# Mutating an antibody Fv against a bacterial RidA family protein

The target is a bacterial RidA family protein: MIAVDAAPKAIGPYSQAVAANGFVYTSGVIPRDAAGQVMQGDIQPQVNRVFDVQEAVLAGADCSLKDVVKVTVYMTELGDFAKMNEAYGKRFGDHRPARTTIQAAKLPAGAALEIDMVAACGR

The starting Fv, numbered sequentially along each chain: VH: QVQLQQSGGGSVKPGGSLKLSCSASGFALTNYRMSWVRQTPEKRLEWVASMNLLGRESYPDTVKGRFTISRDTVKNIVYLQMSSLRSEDTAMYYCVRGNLYFDYWGQGTTVTVSS VL: DVLLTQTPLSLPVSLGEQASISCRSSQSLDESSYGNSLEWYLQKPGQSPKLLIYKTSNRASGVPDRFSGSGSGTDFTLKISRVEAEDLGIYYCFQFSRRRFTFGGGTKLEIK

Computed backbone of the complex, before any changes:
């Protein structure tokens, strides 16, 4: 009987999050399914998976999505931008952090999406 | 296969000290909030300490200044140092993992504080 | 701190009956950064507590669908649609509020 905590394992020489000067910086998250495989197909389930992980990491640092002040969105195909934006907007509700969105040539493990966040909560 | 194996309990007189240990396997401590929750003889559950994934400690007022949570991220062990123990601290102490909710609980370690 | 009050303290039921447990918080949980952050745990005799429900209504992995959670604001409910013998134990509600964690007082489920 196991609850799902969405935090991913760190797989390189980095932390899932660090704190400095009242800000928490999360590592970029790519969408993996329950088996650990990089998700394929429609972008919106991938956005939701990444947000589930980021929300859990933020919670583990005593933060929440409402504390987020900056988001960076990396996509390998900006043709999916509108669909990504729709799912993204639902996750933040009325909250509007600053954002950068770019098309990357490649992302780790062949992912289509990666997101990192900065939150104002780490005192 | 996440596991939390606890040790270090026992009996002590009021004013005494004990250090509980919680050995974690199947995950790295730096990825999760780790907490200590105690269950009193009356079966009440009470949170007594947390360390967030960044290493920041939190305590309720009832134990603040007397209990200290710590971790060794190389050995993957979480500790609870308890001092100035009172009879009210008698309980089963659980080591628990979880950022949003407590998804894994250790087997529990009994601490008895009595004259 | 947020206080959680559970009712009833003891709940005798017959096998196959529905059971309902209430948890009331001293403050609205809708204002937390996590929205409805109310959880339910079951401690079976001789075991450690185990997560049943998180974020008010989501069943943890492996939890049968006869368990359901609902509620918002200050009022939350756990229901068991058809009680089985393996459901015996003490049920606790739980809330998380920025570095502060609170359990309800518990509800002992007993089979008549």
């Amino acid at each position: 009987m196991i609850a799902v905590d969405a935090a991913p394992k760190a797989i390189g020489p980095y932390s899932q999050a660090v704190a400095a000067n009242g800000f928490v910086y999360t590592s970029g998250v790519i969408p993996r399914d329950a088996a650990g495989q990089v998700m394929q197909g429609d972008i919106q389930p991938q956005v939701n998976r990444v947000f589930d992980v980021q929300e859990a990491v933020l919670a583990g640092a005593d933060c929440s999505l409402k504390d987020v002040v900056k988001v960076t969105v990396y996509m390998t195909e900006l043709g999916d931008f509108a669909k990504m934006n729709e799912a993204y907007g639902k996750r933040f509700g009325d909250h509007r952090p600053a954002r950068t969105t770019i098309q990357a040539a490649k992302l780790p493990a062949g992912a289509a999406l990666e997101i990192d966040m900065v939150a104002a909560c780490g005192r | 296969q996440v596991q939390l194996q606890q040790s270090g309990g026992g009996s002590v007189k009021p004013g005494g000290s004990l250090k509980l240990s919680c050995s974690a396997s199947g995950f790295a401590l730096t990825n999760y909030r780790m907490s200590w929750v105690r269950q009193t003889p009356e079966k009440r559950l009470e949170w007594v300490a947390s360390m967030n994934l960044l290493g920041r400690e939190s305590y309720p007022d009832t134990v603040k200044g007397r209990f200290t949570i710590s971790r060794d991220t190389v050995k993957n062990i979480v500790y609870l140092q308890m001092s100035s123990l009172r009879s009210e601290d008698t309980a089963m102490y659980y080591c628990v993992r979880g950022n949003l909710y407590f998804d894994y609980w250790g087997q529990g370690t009994t601490v008895t504080v009595s004259s | 701190d947020v206080l959680l009050t559970q009712t009833p303290l003891s709940l005798p039921v017959s096998l196959g009956e529905q059971a309902s447990i209430s948890c009331r918080s001293s403050q609205s949980l809708d204002e937390s950064s996590y929205g409805n952050s109310l959880e339910w745990y079951l401690q079976k005799p001789g075991q450690s507590p185990k997560l049943l429900i998180y974020k008010t209504s989501n069943r943890a992995s492996g939890v049968p669908d006869r368990f359901s959670g609902s509620g918002s604001g200050t009022d939350f409910t756990l229901k068991i649609s058809r009680v089985e013998a393996e459901d015996l134990g003490i049920y606790y509600c739980f809330q998380f509020s920025r570095r502060r964690f609170t359990f309800g007082g518990g509800t002992k489920l007993e089979i008549k």

Every structure and outcome here is a computed prediction, and none rests on a binding measurement.

## 1. VH position 56

The first variant changes R to G at position 56 of VH, in CDR-H2, and its predicted affinity is lower. The arginine only grazes target R123, and glycine makes no lasting contact. So faint an interaction hardly explains the loss, although glycine may also loosen the loop. The starting design remains the parent sequence.

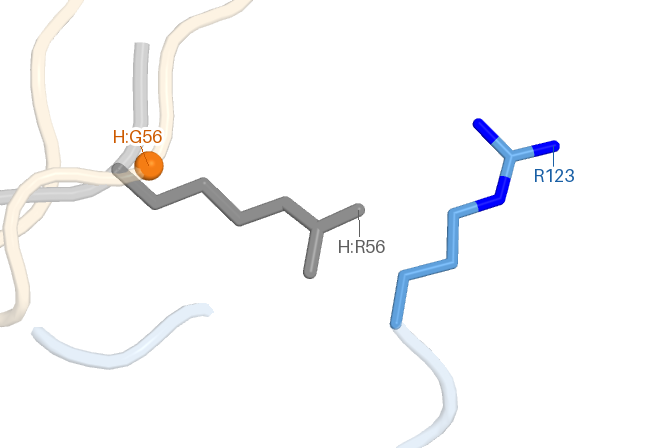
R to G at VH position 56 near target R123, with the old side chain in gray, the new residue in orange and the target in blue. In every panel, a dashed line is a polar contact in that particular model; only those that persist from model to model count as bonds in the text.

## 2. VH position 104

With Y to W at position 104 of VH, in CDR-H3, predicted affinity is essentially unchanged. Neither ring holds a steady contact with the target in these models, so the larger indole appears to add nothing. The tyrosine stays.

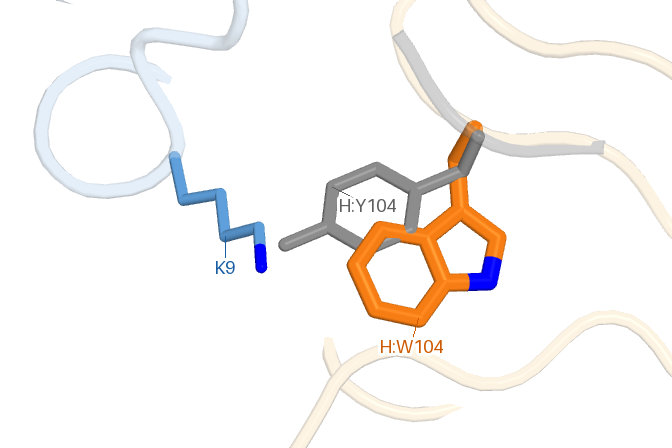
Y to W at VH position 104 with target K9, the old binder superposed on the new pose.

## 3. VL position 96

Mutating F to R at position 96 of VL, in CDR-L3, is expected to enhance affinity. Phenylalanine merely brushes target A59, whereas arginine hydrogen-bonds to its backbone. An exposed carbonyl suits a guanidinium donor better than a phenyl ring, which probably accounts for the gain. Elsewhere, VL Y34 gains packing against target C63, and VH N99 loses its hydrogen bond to the backbone of target A56. This variant becomes the parent sequence.

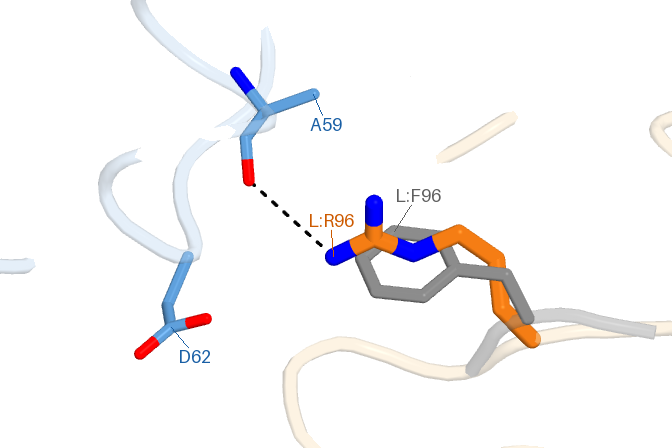
F to R at VL position 96, with target A59 and D62.

## 4. VL position 34

The variant with Y to W at position 34 of VL, in CDR-L1, performs about like the parent sequence in silico. Both rings lie against target A59, C63 and S64, but only tyrosine hydrogen-bonds to the backbone of target C63. Either that bond is worth little or the broader ring makes up for it. The mutation is not kept.

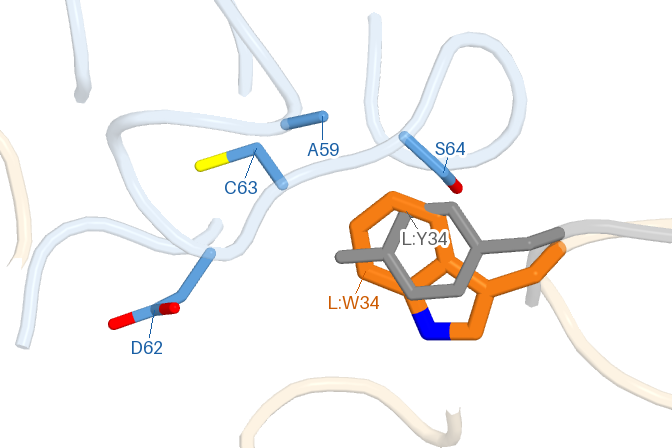
Y to W at VL position 34, with target A59, D62, C63 and S64.

## 5. VH position 53 and VL position 31

Combining L to I at position 53 of VH with E to P at position 31 of VL leaves predicted binding about the same. In CDR-H2, isoleucine reproduces leucine's packing against target V57, G60 and A61 and keeps the main-chain hydrogen bond with target G60. In CDR-L1, proline gives up only a marginal contact with target K66.

VH N99 recovers its bond to target A56, while VL Y34 loses its packing against target A59 and its bond to target C63. These shifts may roughly cancel, and neither mutation is carried forward.

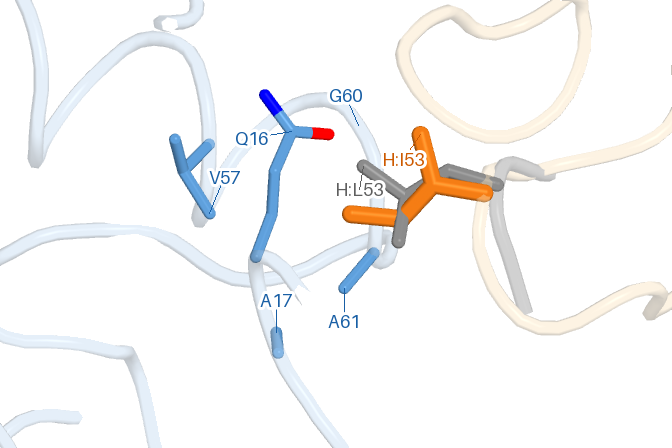
L to I at VH position 53, with target Q16, A17, V57, G60 and A61.

## 6. VH position 32

Changing Y to D at position 32 of VH, in CDR-H1, is predicted to impair binding severely. The tyrosine only skims target D5 and A7, and aspartate finds no steady partner. Further away, VH L54 loses contact with target V18, and VL Y34 loses its bond to target C63.

The ring's direct contacts are too light to explain so large an effect. It may support the loop's shape, and a carboxylate near target D5 may be repelled. The parent sequence stands.

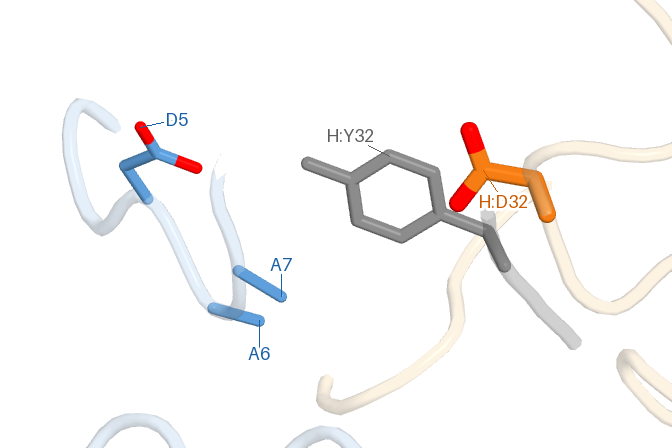
Y to D at VH position 32, with target D5, A6 and A7.

## 7. VH position 33 and VL position 35

This variant pairs R to K at position 33 of VH with G to L at position 35 of VL, and the modelled interface improves. In CDR-H1, lysine preserves the salt bridge to target D62 and packs against target G60 and D62, giving up arginine's bond to the backbone of target A59. In CDR-L1, where glycine has no steady contact, leucine covers target A59, D62, C63 and S64.

Around them, VL D30 gains a salt bridge to target K66, VH L54 reaches target V24, and VH N99 regains its bond to target A56. VH L100 and VL Y34 come off target A59, and VH N52 stops packing against target D62. The surface buried by leucine is an attractive explanation, but neither mutation is tested alone. Both enter the parent sequence.

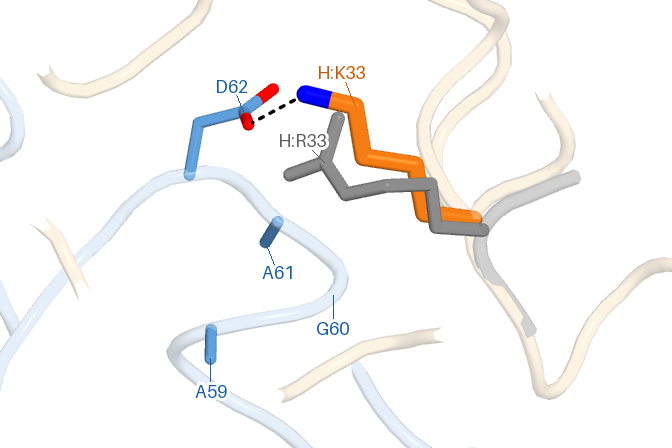
R to K at VH position 33, with target A59, G60, A61 and D62.

## 8. VH position 100 and VL position 34

With L to G at position 100 of VH and Y to W at position 34 of VL, predicted affinity is much lower. The CDR-H3 leucine rests against target I2 and A56, whereas glycine scarcely reaches target A59. VL Y34 now lies against target E55, as does its replacement. VL D30 also loses its salt bridge, and VH L54 and VL L35 each shed some packing.

Removing the leucine's hydrophobic bulk is the likelier cause, since tryptophan is tolerated in variant 4, though in different surroundings. Both mutations are dropped.

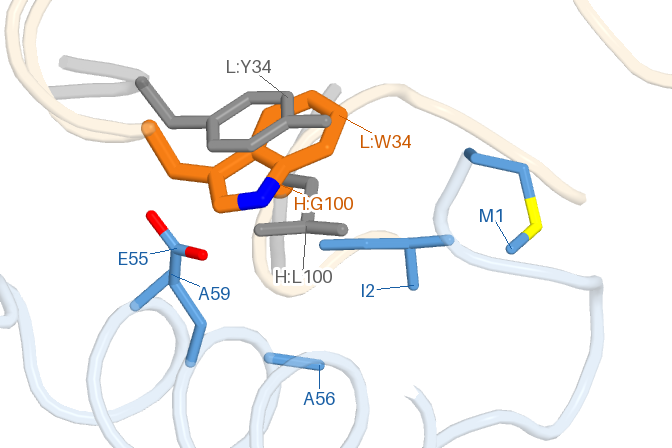
Y to W at VL position 34 and L to G at VH position 100, with target M1, I2, E55, A56 and A59.

## 9. VL position 34

Mutating Y to K at position 34 of VL is expected to reduce affinity. Lysine keeps the packing against target E55 and adds a salt bridge to it, but also brings its positive charge close to target R91. Despite a few new contacts elsewhere, VL D30 loses its bridge to target K66, VL R96 its bond to target A59, and VH K33 its contact with target G60. The new ion pair apparently cannot cover these costs, so tyrosine stays.

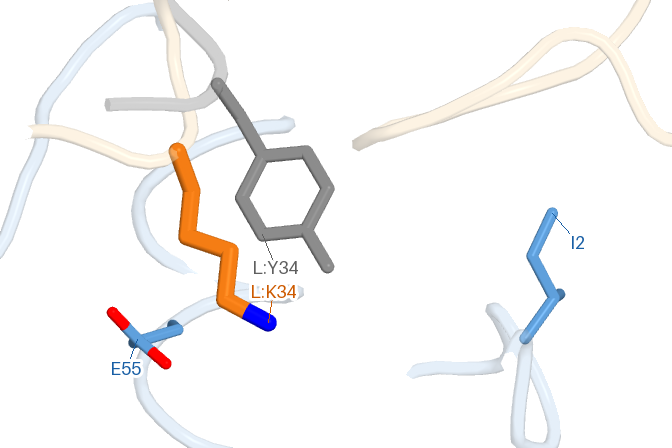
Y to K at VL position 34, with target I2 and E55.

## 10. VH position 100

The variant with L to V at position 100 of VH underperforms by a wide margin in silico. Valine still meets target A56 but no longer reaches target I2, and in CDR-H2, VH L53 and L54 lose target V57 and A17 respectively. Taken with variant 8, this suggests that the site needs leucine's reach as well as its hydrophobicity. The parent sequence keeps leucine.

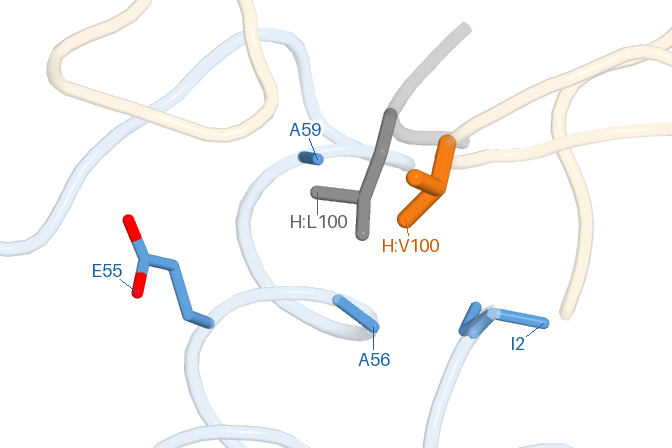
L to V at VH position 100, with target I2, E55, A56 and A59.

## 11. VL position 54

On changing Y to W at position 54 of VL, a framework site, the modelled interface deteriorates sharply. Tyrosine sits against target M1, while tryptophan lies on target I2 and A3. VL R99 gains a salt bridge to target D62, but the links from VL D30 to target K66, VL R96 to target A59 and VH K33 to target G60 disappear. A bulkier ring at the target's N-terminus may push the Fv out of register. The mutation is discarded.

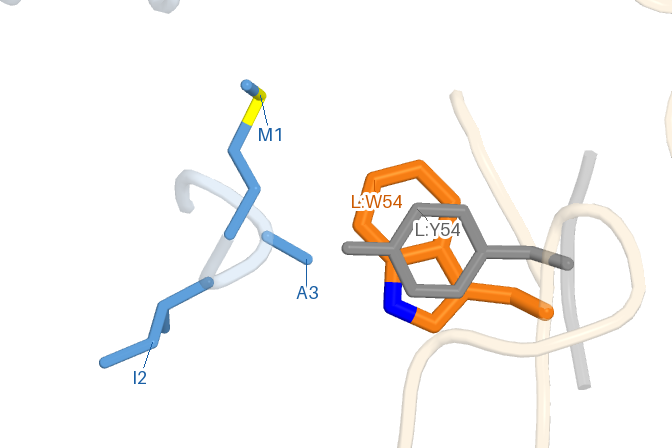
Y to W at VL position 54, with target M1, I2 and A3.

## 12. VH position 53

Mutating L to E at position 53 of VH is predicted to impair binding greatly. Leucine nestles against target V57, G60 and A61, its backbone hydrogen-bonded to that of target G60. The variant cannot be placed reliably on the target, so its contacts are unknown. Burying a carboxylate on this nonpolar patch is presumably costly, which fits the tolerance of isoleucine in variant 5. Leucine is retained.

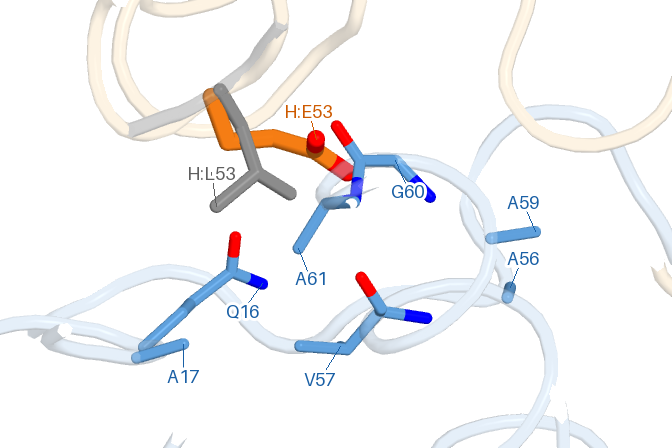
L to E at VH position 53, superposed on the earlier design's pose, with target residues including V57, G60 and A61.

## 13. VH positions 32 and 101

Together, Y to R at position 32 and Y to F at position 101 of VH give lower predicted affinity. The tyrosines make only glancing contact with target D5 and I2 respectively. Arginine forms a salt bridge with target D5 and a hydrogen bond to the backbone of target A7, while phenylalanine, in CDR-H3, packs against target A3 and V4.

However, VL R96 loses its bonds to target A59 and D62, and VH K33 leaves target G60. Gains near the target's N-terminus seem to come at the expense of these contacts, though the two mutations' effects cannot be separated. Neither is kept.

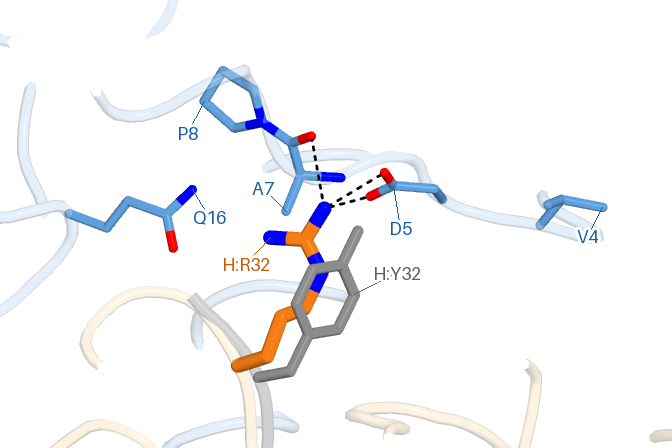
Y to R at VH position 32, with target V4, D5, A7, P8 and Q16.

## 14. VL positions 30 and 59

A variant carrying D to G at position 30 and R to E at position 59 of VL underperforms in silico. Glycine removes the CDR-L1 salt bridge to target K66, and glutamate ends a fleeting CDR-L2 contact with target M1. VH K33 again leaves target G60, and VL R96 loses its bond to target A59. The missing salt bridge is a plausible cause, but it is not isolated here. The parent sequence is unchanged.

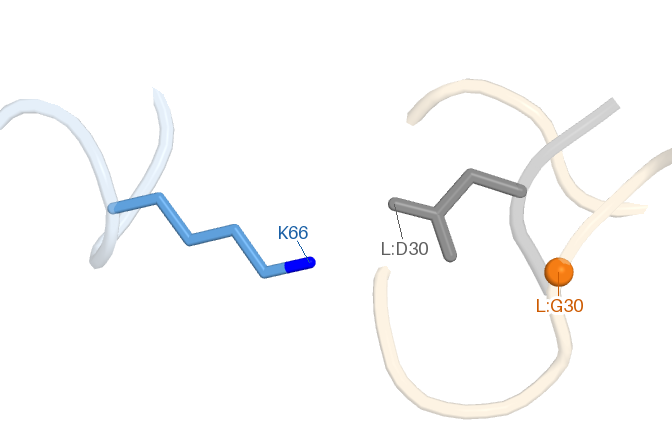
D to G at VL position 30, with target K66.

## 15. VH positions 31 and 99

Combining N to E at position 31 with N to V at position 99 of VH is expected to reduce affinity substantially. In CDR-H1, packing against target Q16 gives way to tenuous contacts with target A7, K9 and Q16. In CDR-H3, asparagine touches target G60 and hydrogen-bonds to the backbone of target A56; valine, lacking a side-chain donor, lies against target A7 and A59 instead. VH L53 also slips off target V57 and A61. Either mutation could be responsible, and both are dropped.

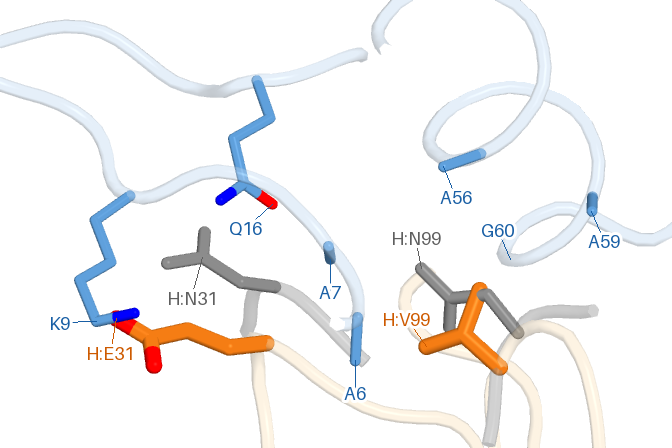
N to V at VH position 99 and N to E at VH position 31, with target residues including A7, K9, Q16, A56, A59 and G60.

## The final design and what the target favors

The best design is variant 7: VH: QVQLQQSGGGSVKPGGSLKLSCSASGFALTNYKMSWVRQTPEKRLEWVASMNLLGRESYPDTVKGRFTISRDTVKNIVYLQMSSLRSEDTAMYYCVRGNLYFDYWGQGTTVTVSS VL: DVLLTQTPLSLPVSLGEQASISCRSSQSLDESSYLNSLEWYLQKPGQSPKLLIYKTSNRASGVPDRFSGSGSGTDFTLKISRVEAEDLGIYYCFQRSRRRFTFGGGTKLEIK

It carries R to K at position 33 of VH, with G to L at position 35 and F to R at position 96 of VL. It far outperforms the starting Fv in silico, and its interface is modelled with confidence.

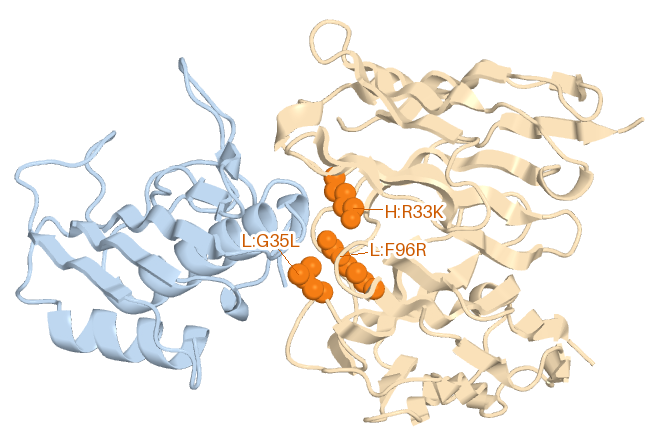
The final complex, with the target in pale blue, the binder in pale orange and side chains that differ from the start as orange spheres.

The predictions favor a binder centred on the helix end and loop from target A56 to S64. The exposed backbone there suits hydrogen-bond donors such as VL R96 and VH N99. Target D62 takes positive partners, VH K33 and VL R96, while VL L35 supplies nonpolar cover. Nearby, VL D30 pairs with target K66 and VL R98 with target D67.

The nonpolar patches favor aliphatic side chains: leucine or isoleucine at VH 53, leucine at VH 54 against the target's strands, and at VH 100 a leucine long enough to span target I2 and A56.

The models argue against acidic residues at VH 32 or 53, a shorter side chain at VH 100, glycine at VH 56, lysine at VL 34 and tryptophan at VL 54. They also disfavor adding peripheral salt bridges when the contacts around target A59, G60 and D62 are lost in exchange.